# Nanobody variants against a NifU C-terminal domain protein

The target is the NIF system FeS cluster assembly NifU C-terminal domain-containing protein.

Target sequence: MPINTDDPGVKTVLDNMETIVASEGGSLDLVSLDDNQLTVKYNKGTNEECPECVPDHDMVKMMIENSLSIYAPHISLTDLV

Starting nanobody: QVQLVESGGGLVQPGGSLRLSCAASGFTFSNYWDTWVRQAPGKGPEWIAVIFNNGSTYRTDSTKGRFTISRDNAKNTLYLQMTSLKPEDTALYYCAKIVLFHGLRLYRGPGTQVTVSS

All structures and effects on binding described here are computed predictions, not measurements.

## Contacts across the three CDRs

The first mutant carries L100→W in the binder's CDR3, where the leucine rests against target I70. The result is a predicted loss relative to the starting design. The mutant cannot be placed reliably on the target, so its contacts are unknown, but an indole may be too bulky for the space the leucine fills.

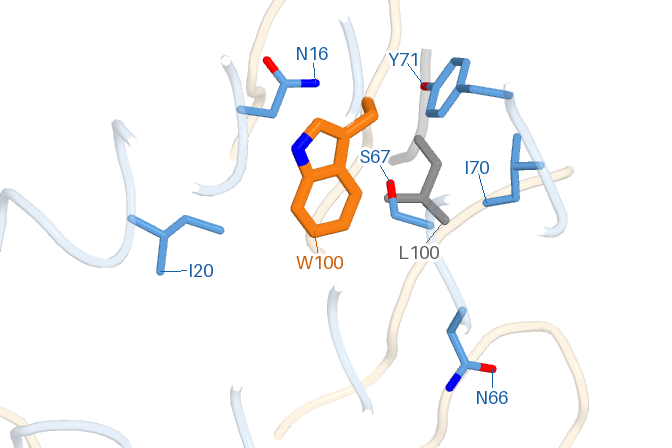
Close-up of L100→W, with the old side chain in gray, the new one in orange and target residues, including S67, I70 and Y71, in blue. Each close-up shows one of several predicted models, with close polar atoms joined by dashes; only those that persist from model to model count as bonds in the text.

In CDR2, F52→N replaces a ring that lies against target M62, M63 and N66. This gives a predicted loss, with no dependable bound structure. A small polar amide probably cannot cover the methionines as a phenyl ring does.

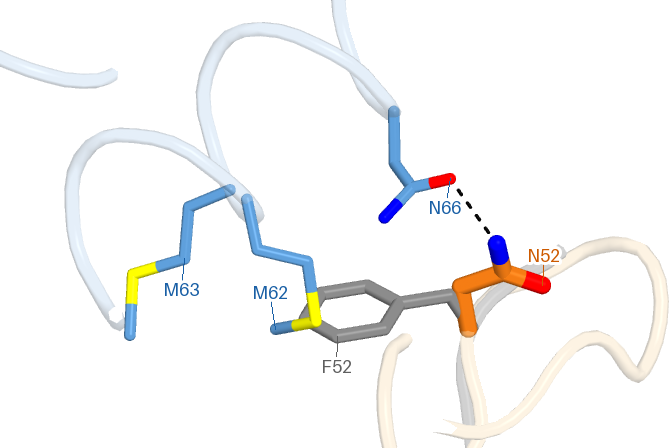
The F52→N change beside target M62, M63 and N66.

W33→N changes the CDR1 tryptophan that spans target M17, M63 and N66. A loss is predicted, and the binding geometry is uncertain. The broad indole bridges separate helical stretches of the target, which is likely beyond the reach of asparagine.

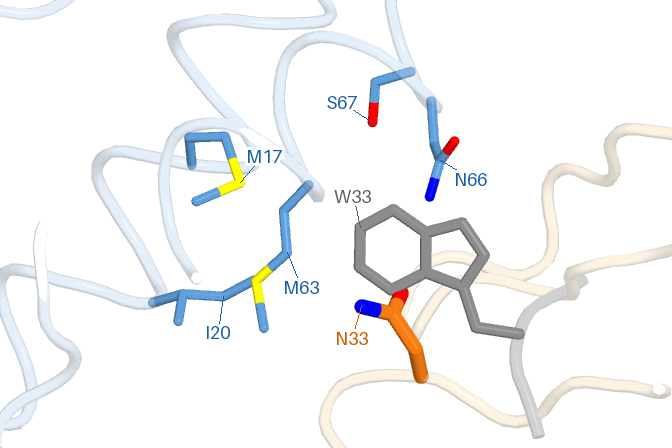
W33→N, shown with target M17, I20, M63, N66 and S67.

Binder L104, in CDR3, touches target N16 and I20, and the next mutant carries L104→W. It comes out as a predicted loss against the start. There is no trustworthy pose to inspect, though the fused rings of tryptophan may exceed the room available here.

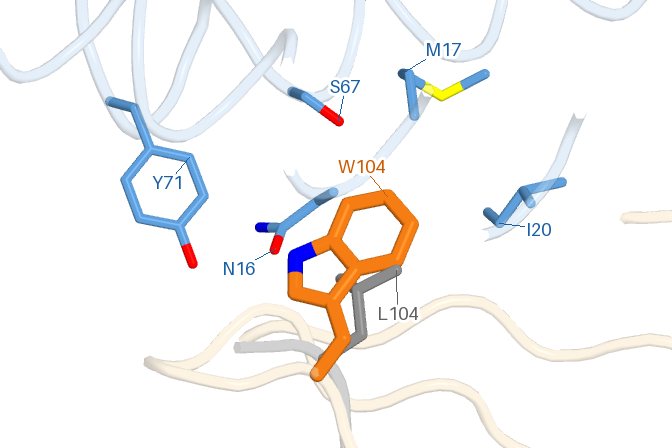
L104→W among target N16, M17, I20, S67 and Y71.

Y58→R alters the CDR2 tyrosine that hydrogen-bonds to target D56 and leans on target M59 and M62. The prediction is a loss, with the complex left unresolved. Arginine could in principle pair with the aspartate, but its charge seems a poor trade for a ring beside the methionines.

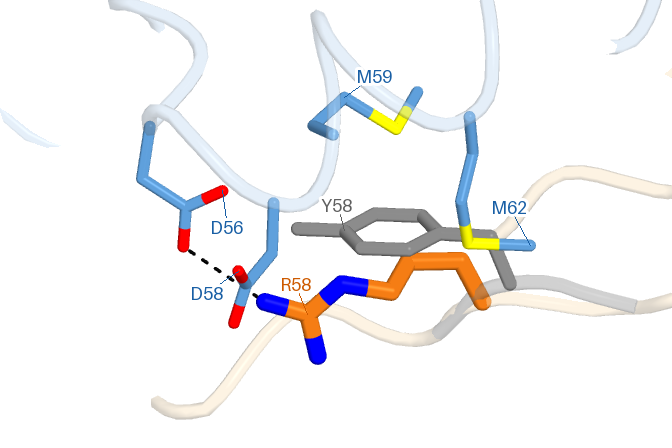
Y58→R next to target D56, D58, M59 and M62.

Also in CDR2, N53 forms a hydrogen bond with target S69 and touches target I70. Lengthening it by one methylene, N53→Q, brings a predicted loss. No reliable pose emerges, but since the amide is retained, side-chain length or flexibility is the likely issue.

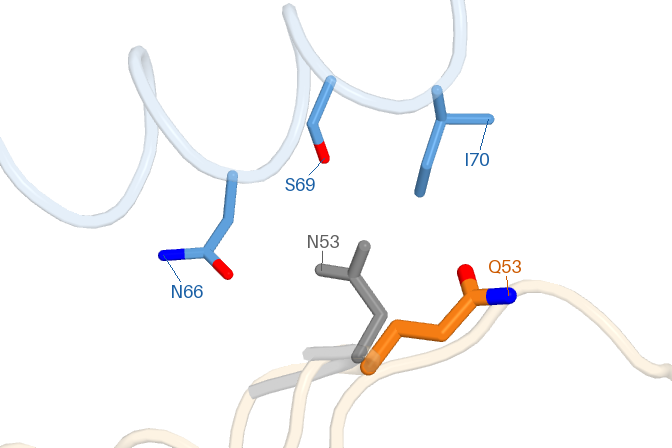
N53→Q with target N66, S69 and I70.

Y58→N puts a short amide in place of the tyrosine that meets target D56, M59 and M62. The mutant shows a predicted loss and has no well-defined placement. Asparagine can form hydrogen bonds, but it probably lacks the reach and nonpolar surface needed here. The starting design remains the running best.

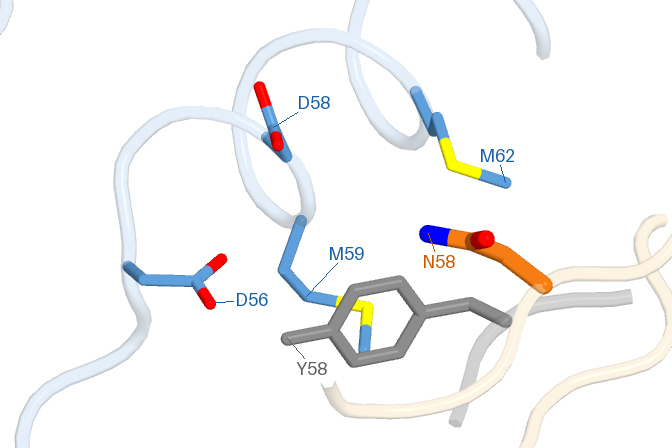
Y58→N in front of target D56, D58, M59 and M62.

In CDR3, F101→L changes a residue whose contact with target Y71 is a backbone hydrogen bond. The outcome is a large predicted gain, and this mutant becomes the running best. Binder L101 only grazes target Y71, and binder H102 loses its own backbone hydrogen bond to that tyrosine. Elsewhere, binder W33 and L100 now reach target S67, and binder Y58 adds packing against target D56. Because the leucine makes so little contact itself, the benefit may be indirect, with a smaller side chain letting the surrounding interface settle more closely.

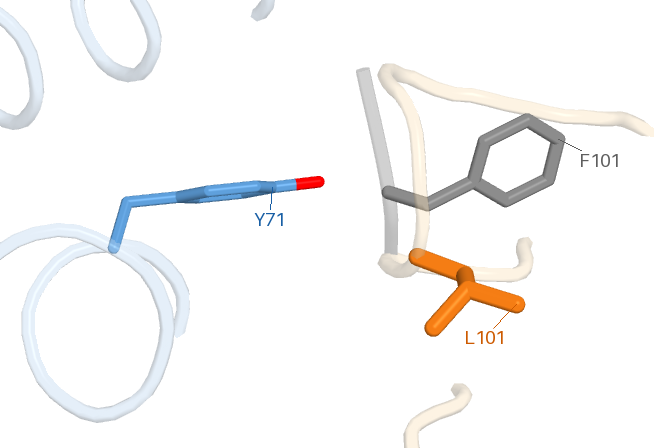
F101→L beside target Y71.

## Positions facing the target's M62 to Y71 stretch

With L101 carried forward, N31→Y enlarges a CDR1 residue that touches target I70. A large predicted loss follows. Binder Y31 still meets I70, and binder L100 gains a backbone hydrogen bond to target Y71. However, binder G103 loses its backbone bond to Y71, and binder W33 and L100 both leave target S67. The ring may shift how the loops sit without finding a new partner of its own.

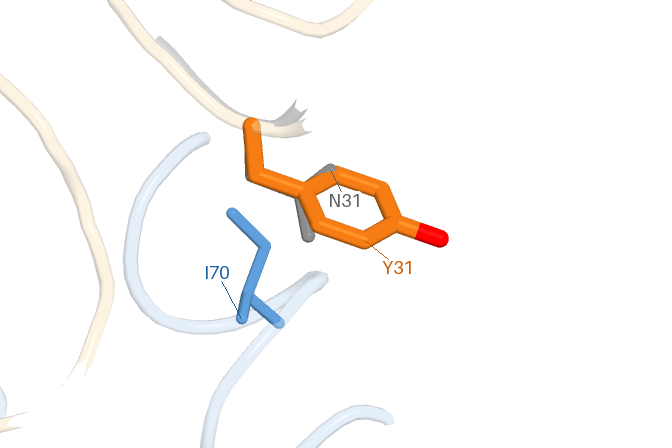
N31→Y next to target I70.

N31→W places a still larger ring at the same site, where the asparagine contacts target I70. This too is a large predicted loss, now without a credible pose. Taken together, the two mutants suggest that position 31 has little tolerance for bulky aromatics.

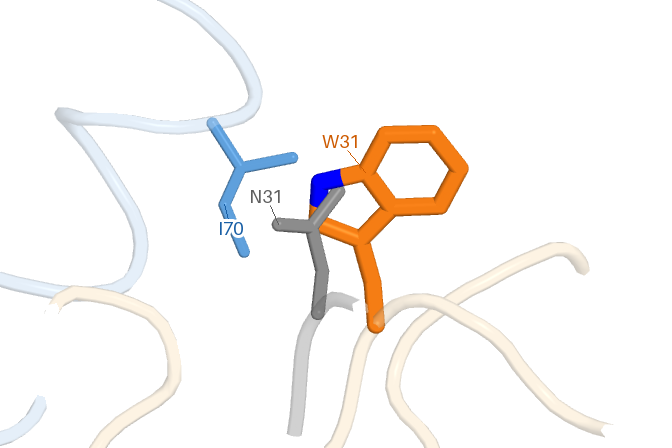
The N31→W change, with target I70.

F52→R swaps the phenyl ring over target M62, M63 and N66 for a long, charged side chain. Against the running best, the predicted loss is large. The bound arrangement is uncertain, but burying a guanidinium group against methionines would be expected to cost hydration and return little packing.

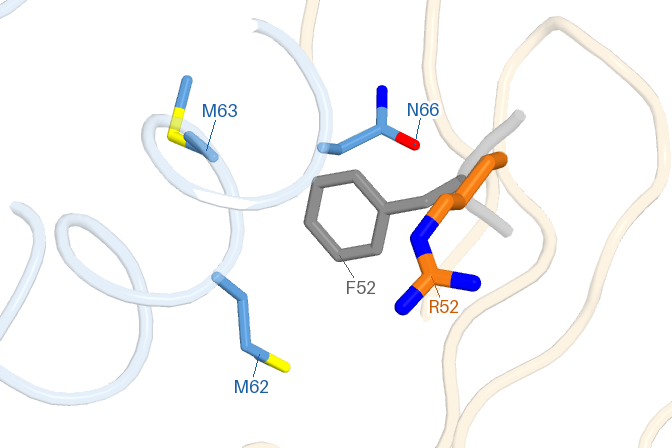
F52→R alongside target M62, M63 and N66.

In the running best, binder W33 contacts target M17, M63, N66 and S67. The change W33→K produces a large predicted loss, and no convincing complex is found. Lysine is long but narrow and charged, so, like asparagine before it, it probably cannot replace the flat face of the indole.

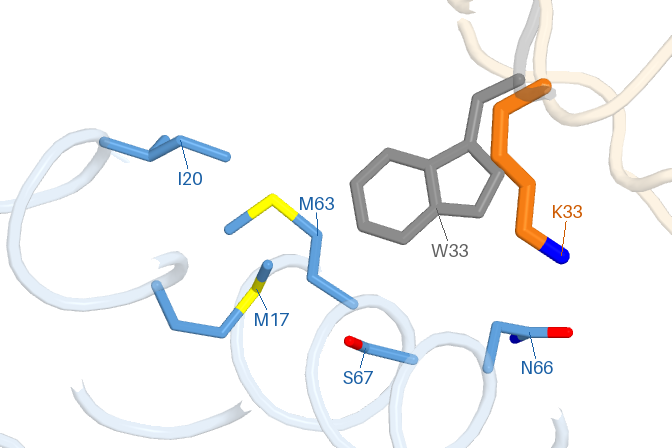
W33→K laid onto the earlier design's pose, with target M17, I20, M63, N66 and S67.

Next, F52→S leaves only a small hydroxyl-bearing side chain where the ring meets target M62, M63 and N66. The calculation returns a large predicted loss with no settled pose. Asparagine, arginine and serine differ widely in size and charge, which points to the missing hydrophobic ring as their shared problem.

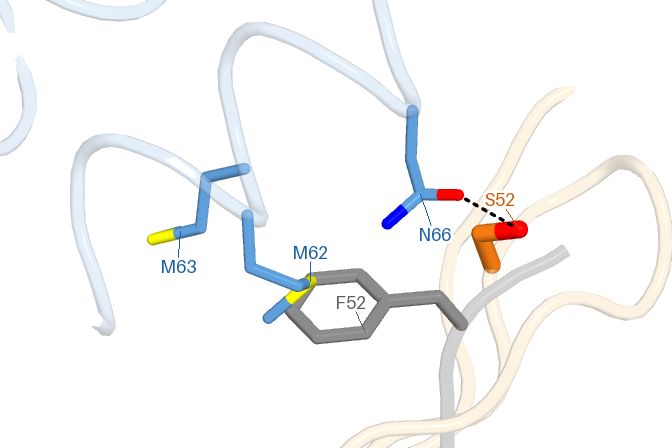
F52→S facing target M62, M63 and N66.

L100→Y changes the CDR3 leucine, which in the running best sits against target S67 and Y71. Here the outcome is a large predicted loss, and the new contacts cannot be assigned. As with tryptophan at this position, a rigid aromatic may fit less well than a compact aliphatic side chain.

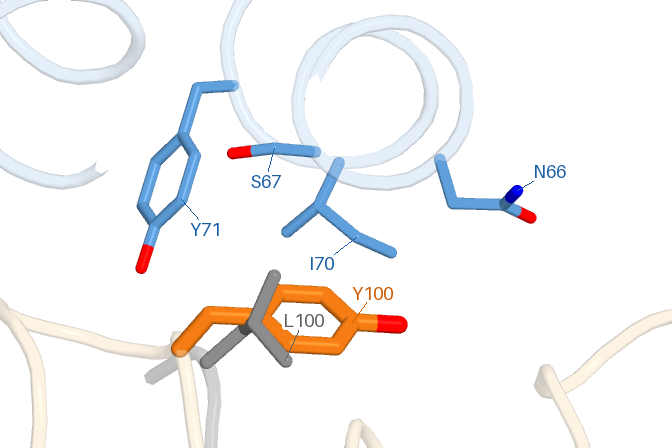
L100→Y overlaid on the earlier design's pose, with target N66, S67, I70 and Y71.

## CDR3 near target N16, and the polar contacts of CDR2

H102→E introduces a negative charge in CDR3, where the histidine only brushes target Y71. The result is a predicted gain, and E102 joins L101 in the running best. The glutamate makes just glancing contact with target T12, N16 and Y71, so the contacts do not explain the improvement.

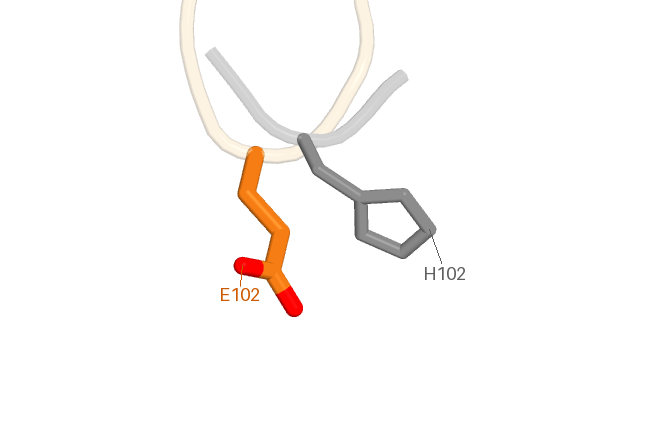
H102→E, with no target residue close enough to be drawn.

Binder N54, in CDR2, hydrogen-bonds to target N66. The N54→Y mutant registers a large predicted loss and cannot be positioned with any certainty. Tyrosine carries its polar group much farther from the backbone, so it may both forfeit the hydrogen bond and crowd the target helix.

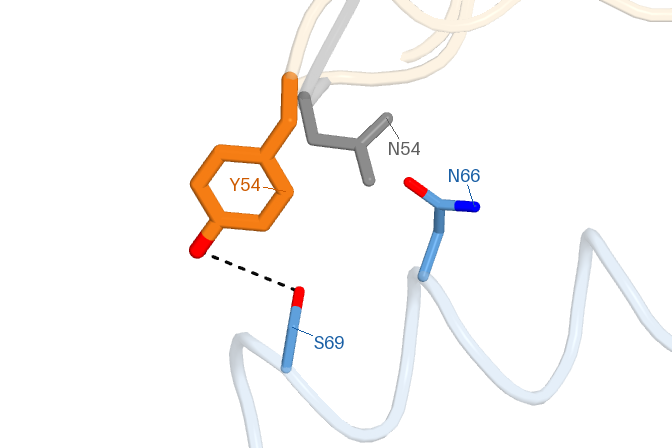
N54→Y near target N66 and S69.

L104→V shortens the CDR3 leucine, which at this stage contacts target N16, M17 and I20. A predicted loss results. Binder V104 keeps N16 and I20 but no longer reaches M17. Binder W33 picks up target I20 and gives up target S67, while binder L100 loses its packing against target S67 and Y71. Valine seems to underfill the site, with its neighbours shifting in response.

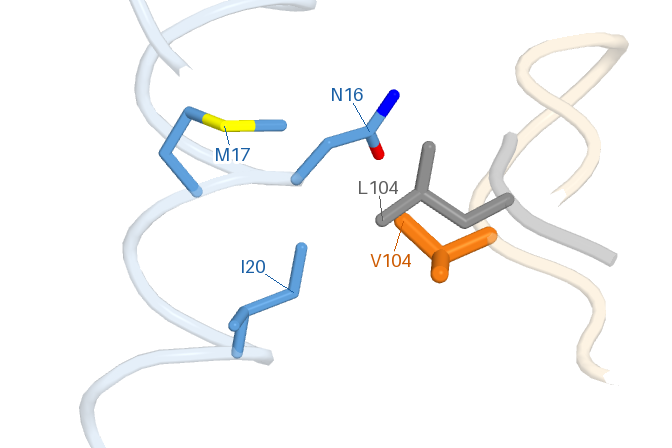
L104→V against target N16, M17 and I20.

L104→F puts a phenyl ring in place of the same leucine on target N16, M17 and I20. This yields a predicted gain, and the change is carried forward. Binder F104 retains those partners and extends to target S67, while binder L101 now rests on target I70 and Y71. In exchange, binder W33 loses target M17, and binder L100 loses its packing with target S67 and Y71. Phenylalanine plausibly matches a site that valine underfills and tryptophan overfills, although tryptophan is tested only in the starting background.

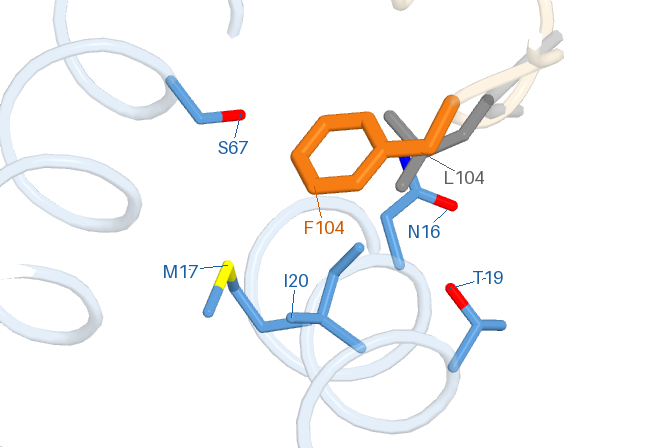
L104→F with target N16, M17, T19, I20 and S67.

Y58→Q replaces the CDR2 tyrosine, which now hydrogen-bonds to target D56 and lies along target D56, D58 and M59. The predicted loss is large, and no reliable structure accompanies it. Like arginine and asparagine, glutamine offers hydrogen bonding without an aromatic ring, which suggests that polar groups alone are not enough here.

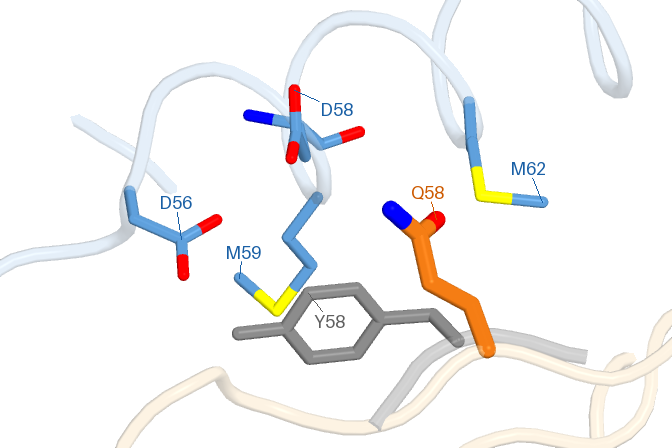
Y58→Q laid onto the earlier design's pose, with target D56, D58, M59 and M62.

## The whole interface

The best design overall carries F101→L/H102→E/L104→F. It shows a large predicted gain over the start, and its interface is modelled with confidence.

Final nanobody: QVQLVESGGGLVQPGGSLRLSCAASGFTFSNYWDTWVRQAPGKGPEWIAVIFNNGSTYRTDSTKGRFTISRDNAKNTLYLQMTSLKPEDTALYYCAKIVLLEGFRLYRGPGTQVTVSS

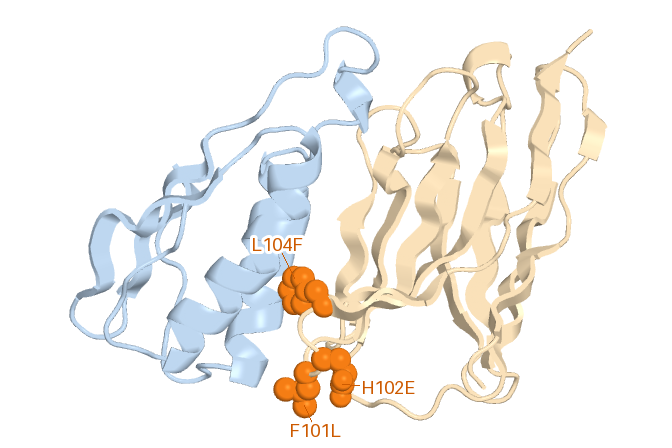
The whole final complex, with the target in pale blue, the binder in pale orange and the side chains that differ from the start as orange spheres.

The predictions favor a binder that covers this target's methionine-rich helical surface with aromatic side chains. Binder W33 lies on target M63, N66 and S67, and binder F52 on target M62, M63 and N66. Binder Y58 combines packing near target M59 with a hydrogen bond to target D56. Every polar or charged replacement tried at these positions is a predicted loss.

In CDR3, the preferred size depends on the position. Leucine is favored at binder 100 and 101, beside target I70 and Y71, and phenylalanine at 104, against target N16, M17, I20 and S67. Glutamate ranks above histidine at binder 102, for no evident structural reason.

Asparagine is preferred over the larger residues tried at binder 31, 53 and 54. In the final model, binder N31 touches target I70 and binder N54 hydrogen-bonds to target N66, while binder N53 is no longer among the main contacts. The framework also takes part, with binder W47 on target M59 and binder K43 in a salt bridge with target E52, which also has the like-charged binder E46 close by. No mutant tests those framework positions.

The predictions therefore favor keeping the rings at binder 33, 52 and 58, and avoiding bulky aromatics at 31, 54 and 100, a longer amide at 53, and either valine or tryptophan at 104.